# Minibinder variants against the KEOPS complex Pcc1-like subunit

The target is the KEOPS complex Pcc1-like subunit.

Target sequence: MRHETRLTLSYSSPERAHRVERAVSPELDGIDDDRSRTRLGRSGETLTLVVEAADLVALRAGLNTWLSLVSVAEQVGDVC

Starting binder sequence: NNKIIFEAIIPIPPPKEEEPLIEQESVIGNGILTFITKKDGTLIIRFTEGMTEEEKREAKQIVIDIVKIMFPKELLEKVKKALNQ

Here is the predicted structure of the unmutated complex.
């Protein structure tokens, strides 16, 4: 049985969504493992993350990792 | 179409320009967890029927994790209280 989380992040502008996408995209390969898979997409000002996992521990771990990366990207992007 | 068995509506600070509106939906067992923020400064959390007791516990922890990572620490205590009733 598979678990899934869909996370949709709507930013104030497409430029902000693009900056966050660029900041987190290099980490994509390092997050997937045997028990979870993640997809990232962007359309305009909206960033969509889908995490699929074999169990709830893997789902939480994948989601927490991604949320942490996004949170940092949002803060750093404004400073730099 | 599962029936909603828990809903919390919690006032939050409106998002800053660099912060997104969040819409999250998790399929957990036969149930759904929803976490939504609104531009007017509202957080909505919903659970449907269809989760085992352990699945509900993990769903609550997912909500807590989102708040810990993405929101001010002051909101965390409000959310924990709402989830425990």
């Amino acid at each position: 049985m598979r678990h899934e989380t869909r996370l949709t992040l709507s930013y104030s502008s497409p430029e902000r969504a693009h900056r966050v996408e660029r900041a987190v995209s290099p980490e994509l390969d390092g997050i997937d493992d045997d028990r979870s898979r993640t997809r990232l997409g962007r359309s305009g000002e909206t960033l969509t993350l889908v995490v699929e996992a074999a169990d709830l521990v893997a789902l939480r771990a994948g989601l927490n990792t991604w949320l942490s990366l996004v949170s940092v990207a949002e803060q750093v992007g404004d400073v730099c | 179409n599962n029936k909603i068995i828990f809903e919390a509506i919690i006032p939050i600070p409106p998002p800053k320009e660099e912060e997104p509106l969040i819409e999250q939906e998790s399929v957990i067992g036969n149930g759904i967890l929803t976490f939504i923020t609104k531009k007017d400064g509202t957080l909505i959390i919903r659970f449907t029927e269809g989760m085992t007791e352990e699945e509900k516990r993990e769903a609550k922890q997912i909500v807590i994790d989102i708040v810990k990572i993405m929101f001010p620490k002051e909101l965390l205590e409000k959310v924990k209280k709402a989830l425990n009733q």

All structures and binding effects here are computed estimates that only experiments could confirm.

## The paired strand and the binder helix

Step 1. With S26->Q/I28->Y/I69->S, the binder is predicted to bind the target far more loosely. On the binder strand, Q26 still touches target T5 but lacks serine's hydrogen bond to it, while the bulkier Y28 reaches target H3 as well as L56. On the binder helix, S69 keeps target L67 but loses N64 and a backbone hydrogen bond to S71. Binder E55 and M70 also leave target L56 and S71, respectively. No single replacement can be blamed, and the starting design remains the running best.

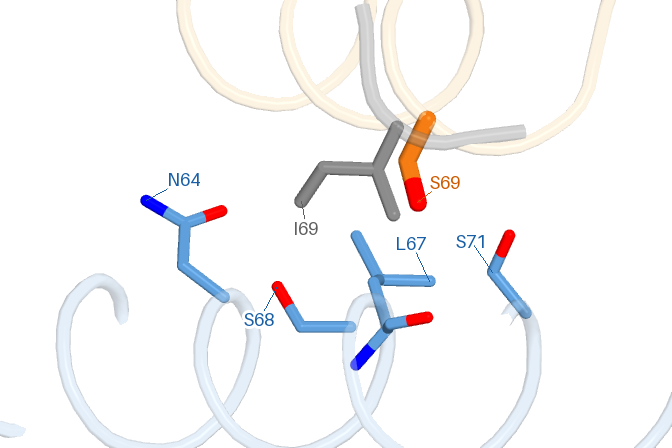
I69->S near target N64, L67, S68 and S71, with the old side chain gray, the new one orange and target residues blue. In every panel, a dashed line is a polar contact in that particular model; the text counts only contacts that most of the models share.

Step 2. For E23->K/V27->A/I69->M, predicted binding is essentially unchanged relative to the running best. Binder positions 23 and 27 pair with target T8 and E4 through backbone hydrogen bonds, which the new side chains leave intact. M69 reproduces isoleucine's contacts, although binder M70 slips off target S71. The set is not retained.

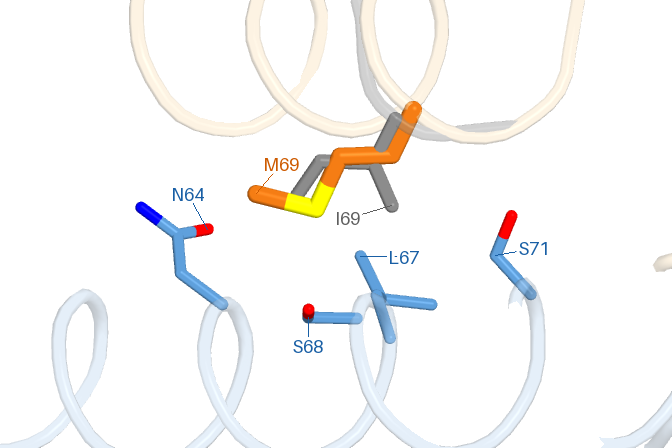
I69->M near target N64, L67, S68 and S71.

Step 3. The G29->A variant is expected to bind about as tightly as the running best. In the loop after the binder strand, glycine only grazes target H3, whereas alanine forms a backbone hydrogen bond to it. This peripheral bond appears to add little, and G29 stays.

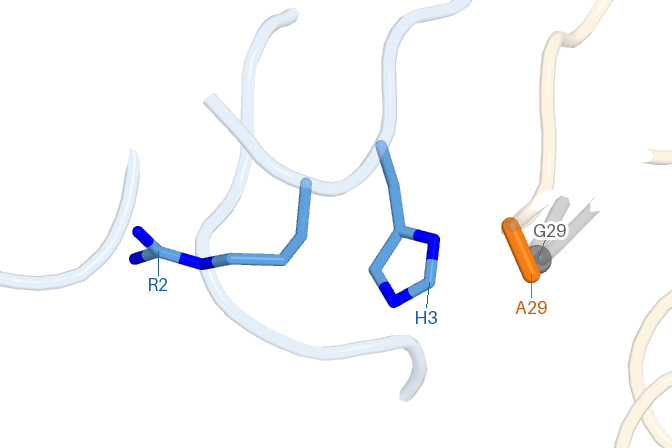
G29->A near target R2 and H3.

Step 4. With L21->I, the binder is predicted to bind as before. Either residue on the binder strand pairs backbone to backbone with target S10, so the shifted side-chain branch probably matters little. L21 is kept.

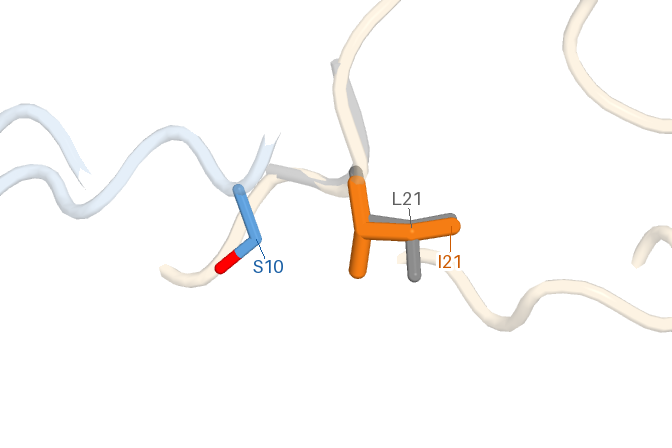
L21->I near target S10.

Step 5. For I69->S alone, computed binding is about level with the running best. Serine loses the packing against target N64 but keeps L67 and the backbone bond to S71. Binder I66 and M70 lose target L67 and S71, respectively, and binder Q24 trades packing on target T5 for a hydrogen bond. The large predicted loss in step 1 therefore seems to require S26->Q, I28->Y or some combination of those three replacements. I69 stays.

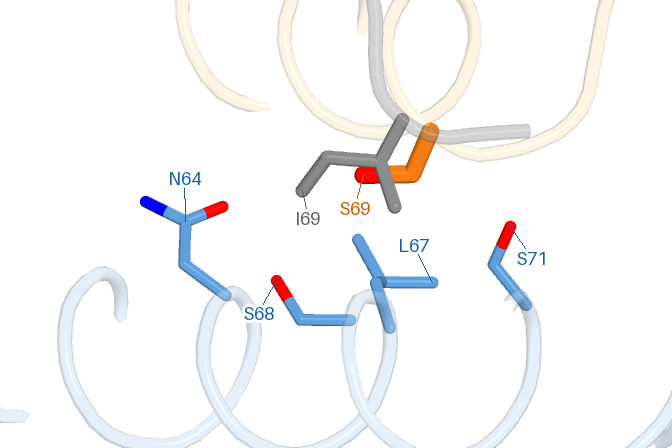
I69->S near target N64, L67, S68 and S71.

Step 6. The E25->K variant is modelled as binding about as tightly as the running best. This binder strand position holds its backbone pairing with target R6 despite the charge reversal. Glutamate had no salt bridge to lose, which may explain the indifference. E25 is kept.

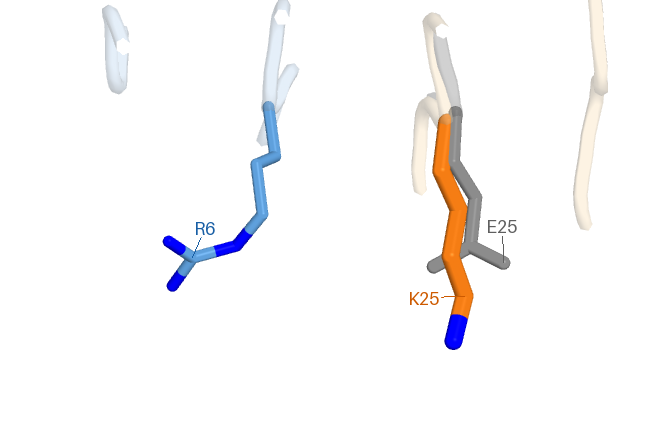
E25->K near target R6.

## The binder helix near target E74

Step 7. With M70->R, the binder is predicted to bind more tightly. Methionine lies against target L67 and S71, whereas arginine forms a salt bridge with target E74. A long, positively charged side chain suits this acidic stretch of the target helix, and the bridge apparently outweighs both the lost packing and the loss of binder I69's backbone bond to S71. This variant becomes the running best.

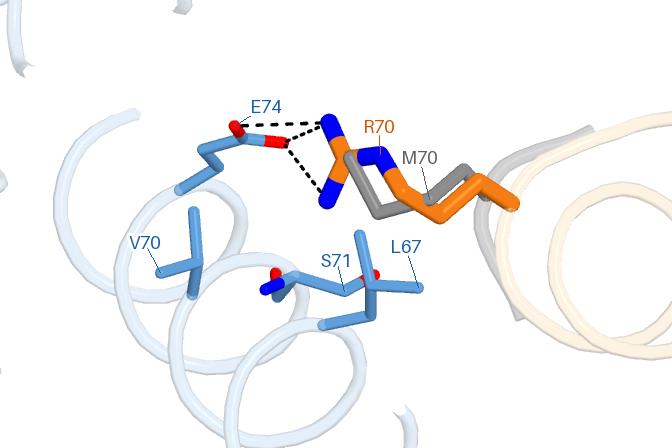
M70->R near target L67, V70, S71 and E74.

Step 8. For R70->T, predicted binding is weakened relative to the running best. Short, neutral threonine cannot bridge to target E74 and only brushes L67. It offers neither arginine's charge nor methionine's packing, which supports a role for reach and charge here. R70 is retained.

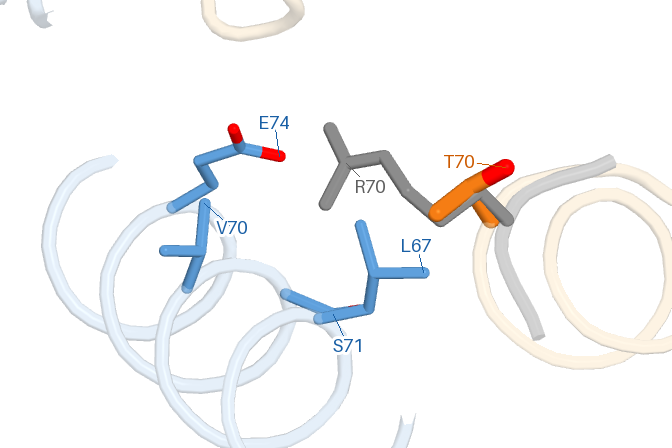
R70->T near target L67, V70, S71 and E74.

## The binder loop, strand and helix

Step 9. The E18->K variant is expected to bind about as tightly as the running best. In the loop before the binder strand, glutamate sits close to the like charge of target D78. Lysine makes a salt bridge there, packs against target R16 and D78, and forms a backbone hydrogen bond to R16. These favorable-looking contacts do not explain the flat result. E18 stays.

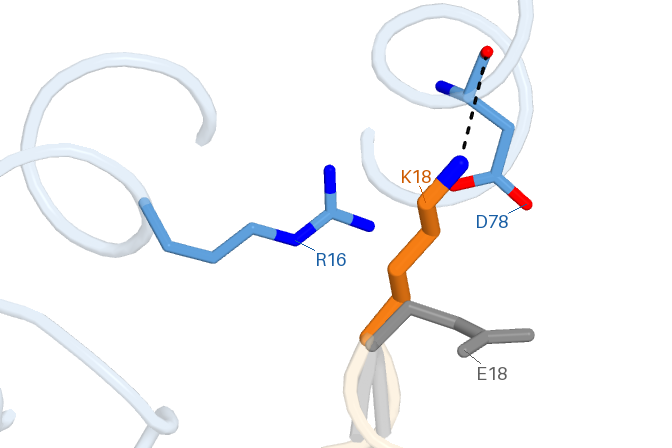
E18->K near target R16 and D78.

Step 10. With Q24->L/V27->R/I66->L, the binder is predicted to bind more tightly. On the binder strand, L24 keeps glutamine's contacts with target T5 and L7 and also reaches L63 on the target helix. R27 preserves the backbone pairing with target E4, and binder L66 rests on target L67 as isoleucine did. A nonpolar side chain among target leucines is a plausible source of the gain, but none of the replacements is tested alone. All three enter the running best.

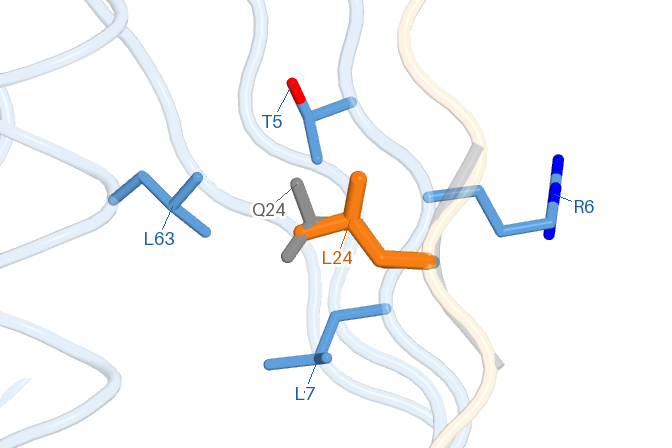
Q24->L near target T5, R6, L7 and L63.

Step 11. For E18->F/Q61->E/L66->H, computed binding is essentially unchanged relative to the running best. Binder F18 lies against target R16 and D78, removing the like-charge pairing but also the backbone bond to R16. On the binder helix, E61 touches target R60 as glutamine did, without gaining a salt bridge, and H66 still meets target L67. Binder I69 picks up target S68. The set is not carried forward.

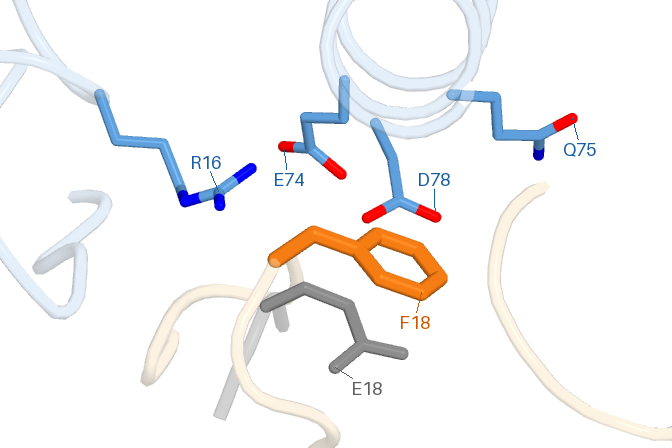
E18->F near target R16, E74, Q75 and D78.

Step 12. The E18->L/E23->D/G29->N variant is predicted to bind about as tightly as the running best. Binder L18 has no lasting target contact, D23 maintains the pairing with target T8, and N29 hydrogen-bonds to target R2 and, through the backbone, H3. Hydrogen bonding to target S12 passes from binder E17 to E19, and contact with target L63 passes from binder L24 to I62. These exchanges may offset one another, and the running best stands.

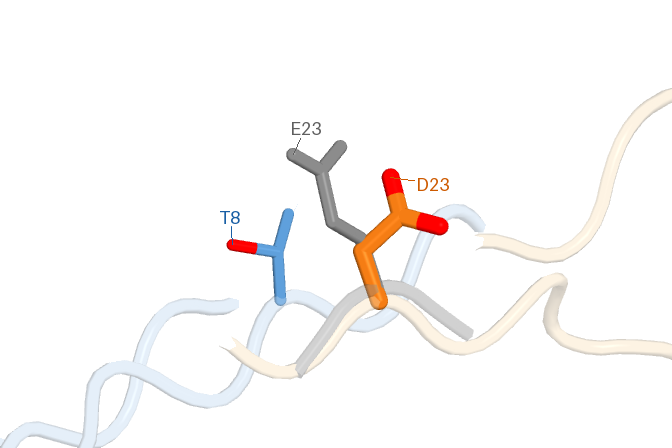
E23->D near target T8.

Step 13. With I69->E, the binder is expected to bind as before. Glutamate keeps target L67, gives up N64 and hydrogen-bonds to S71, so a polar residue seems acceptable at this binder helix position. Binder P20, L24 and R70 lose packing on target E74, L63 and L67, respectively. The lack of a penalty casts doubt on the L63 contact as the sole explanation for step 10. I69 stays.

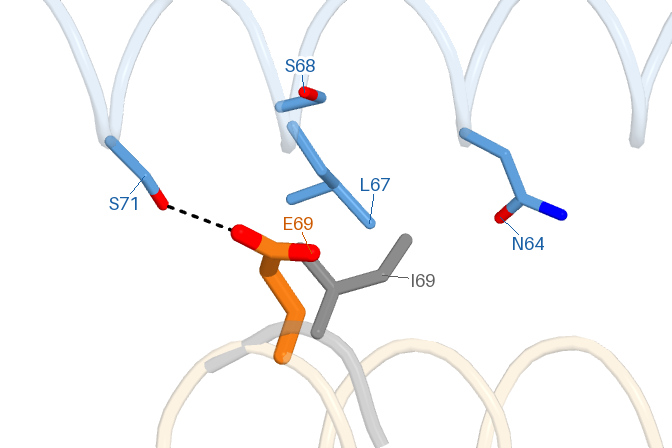
I69->E near target N64, L67, S68 and S71.

Step 14. For E18->D, predicted binding is about level with the running best. The shorter acid keeps the backbone bond to target R16 and the nearby like charge of D78, but no longer packs against D78. With lysine, phenylalanine and leucine also tolerated, this binder loop side chain appears to contribute little. E18 is kept.

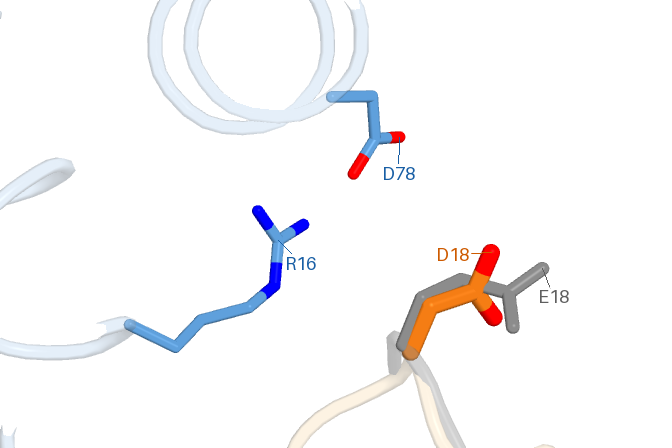
E18->D near target R16 and D78.

Step 15. The E23->T variant is modelled as binding about as tightly as the running best. Threonine generally suits strands, but here it simply preserves the backbone pairing with target T8, as lysine and aspartate did. Binder R70 loses its packing on target L67 at no evident cost. E23 stays.

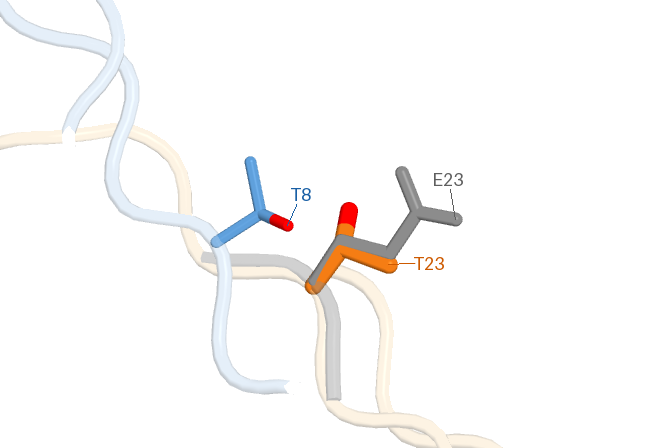
E23->T near target T8.

Step 16. With I64->K, the binder is predicted to bind as before. Neither residue at this binder helix position makes a persistent target contact, so the added charge probably has little to act on. I64 is retained.

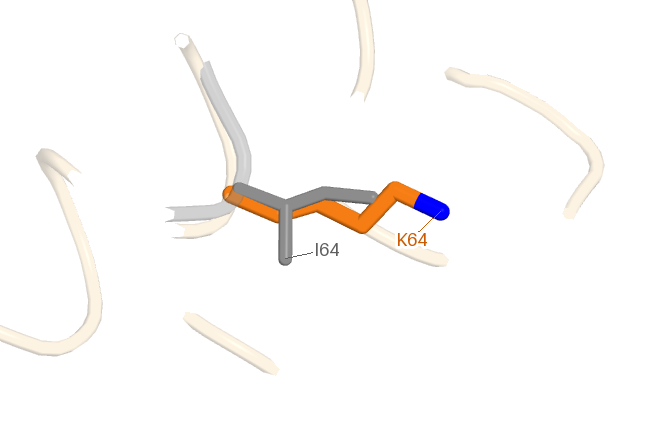
I64->K, with no target residue close enough to be drawn.

## What the target asks of a binder

The best design overall comes from step 10 and carries Q24->L/V27->R/I66->L/M70->R. Its interface is confidently modelled, and it is predicted to bind more tightly than the starting design.

Final binder sequence: NNKIIFEAIIPIPPPKEEEPLIELESRIGNGILTFITKKDGTLIIRFTEGMTEEEKREAKQIVIDLVKIRFPKELLEKVKKALNQ

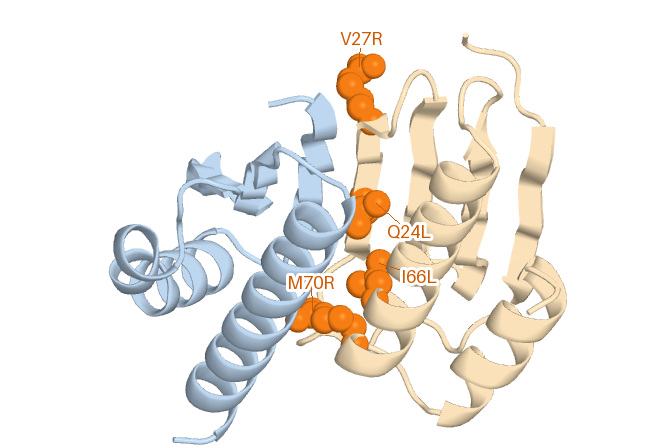
The whole final complex, with the target pale blue, the binder pale orange and side chains that differ from the start as orange spheres.

The predictions favor a binder strand whose positions 21, 23, 25 and 27 pair with target S10, T8, R6 and E4. These bonds use the backbone and accept every side chain tried. Between them, the best design places nonpolar I22 against target L9 and L24 against L7 and L63, with small, polar S26 bonding to T5. Flanking binder residues P20 and I28 cover target L9, Y11 and E74, and target L56, respectively.

On the binder helix, the clearest predicted preference is for long, positively charged arginine at position 70, facing target E74. Acidic binder residues E58 and D65 bridge to target R60, though neither is varied. Binder L66 and I69 lie against target L67, and both positions tolerate polar residues in the variants tried.

The predictions argue against short, neutral threonine at binder position 70, and against combining glutamine at 26, tyrosine at 28 and serine at 69. They show no benefit from extra contacts at binder loop positions 18 and 29, even a salt bridge to target D78.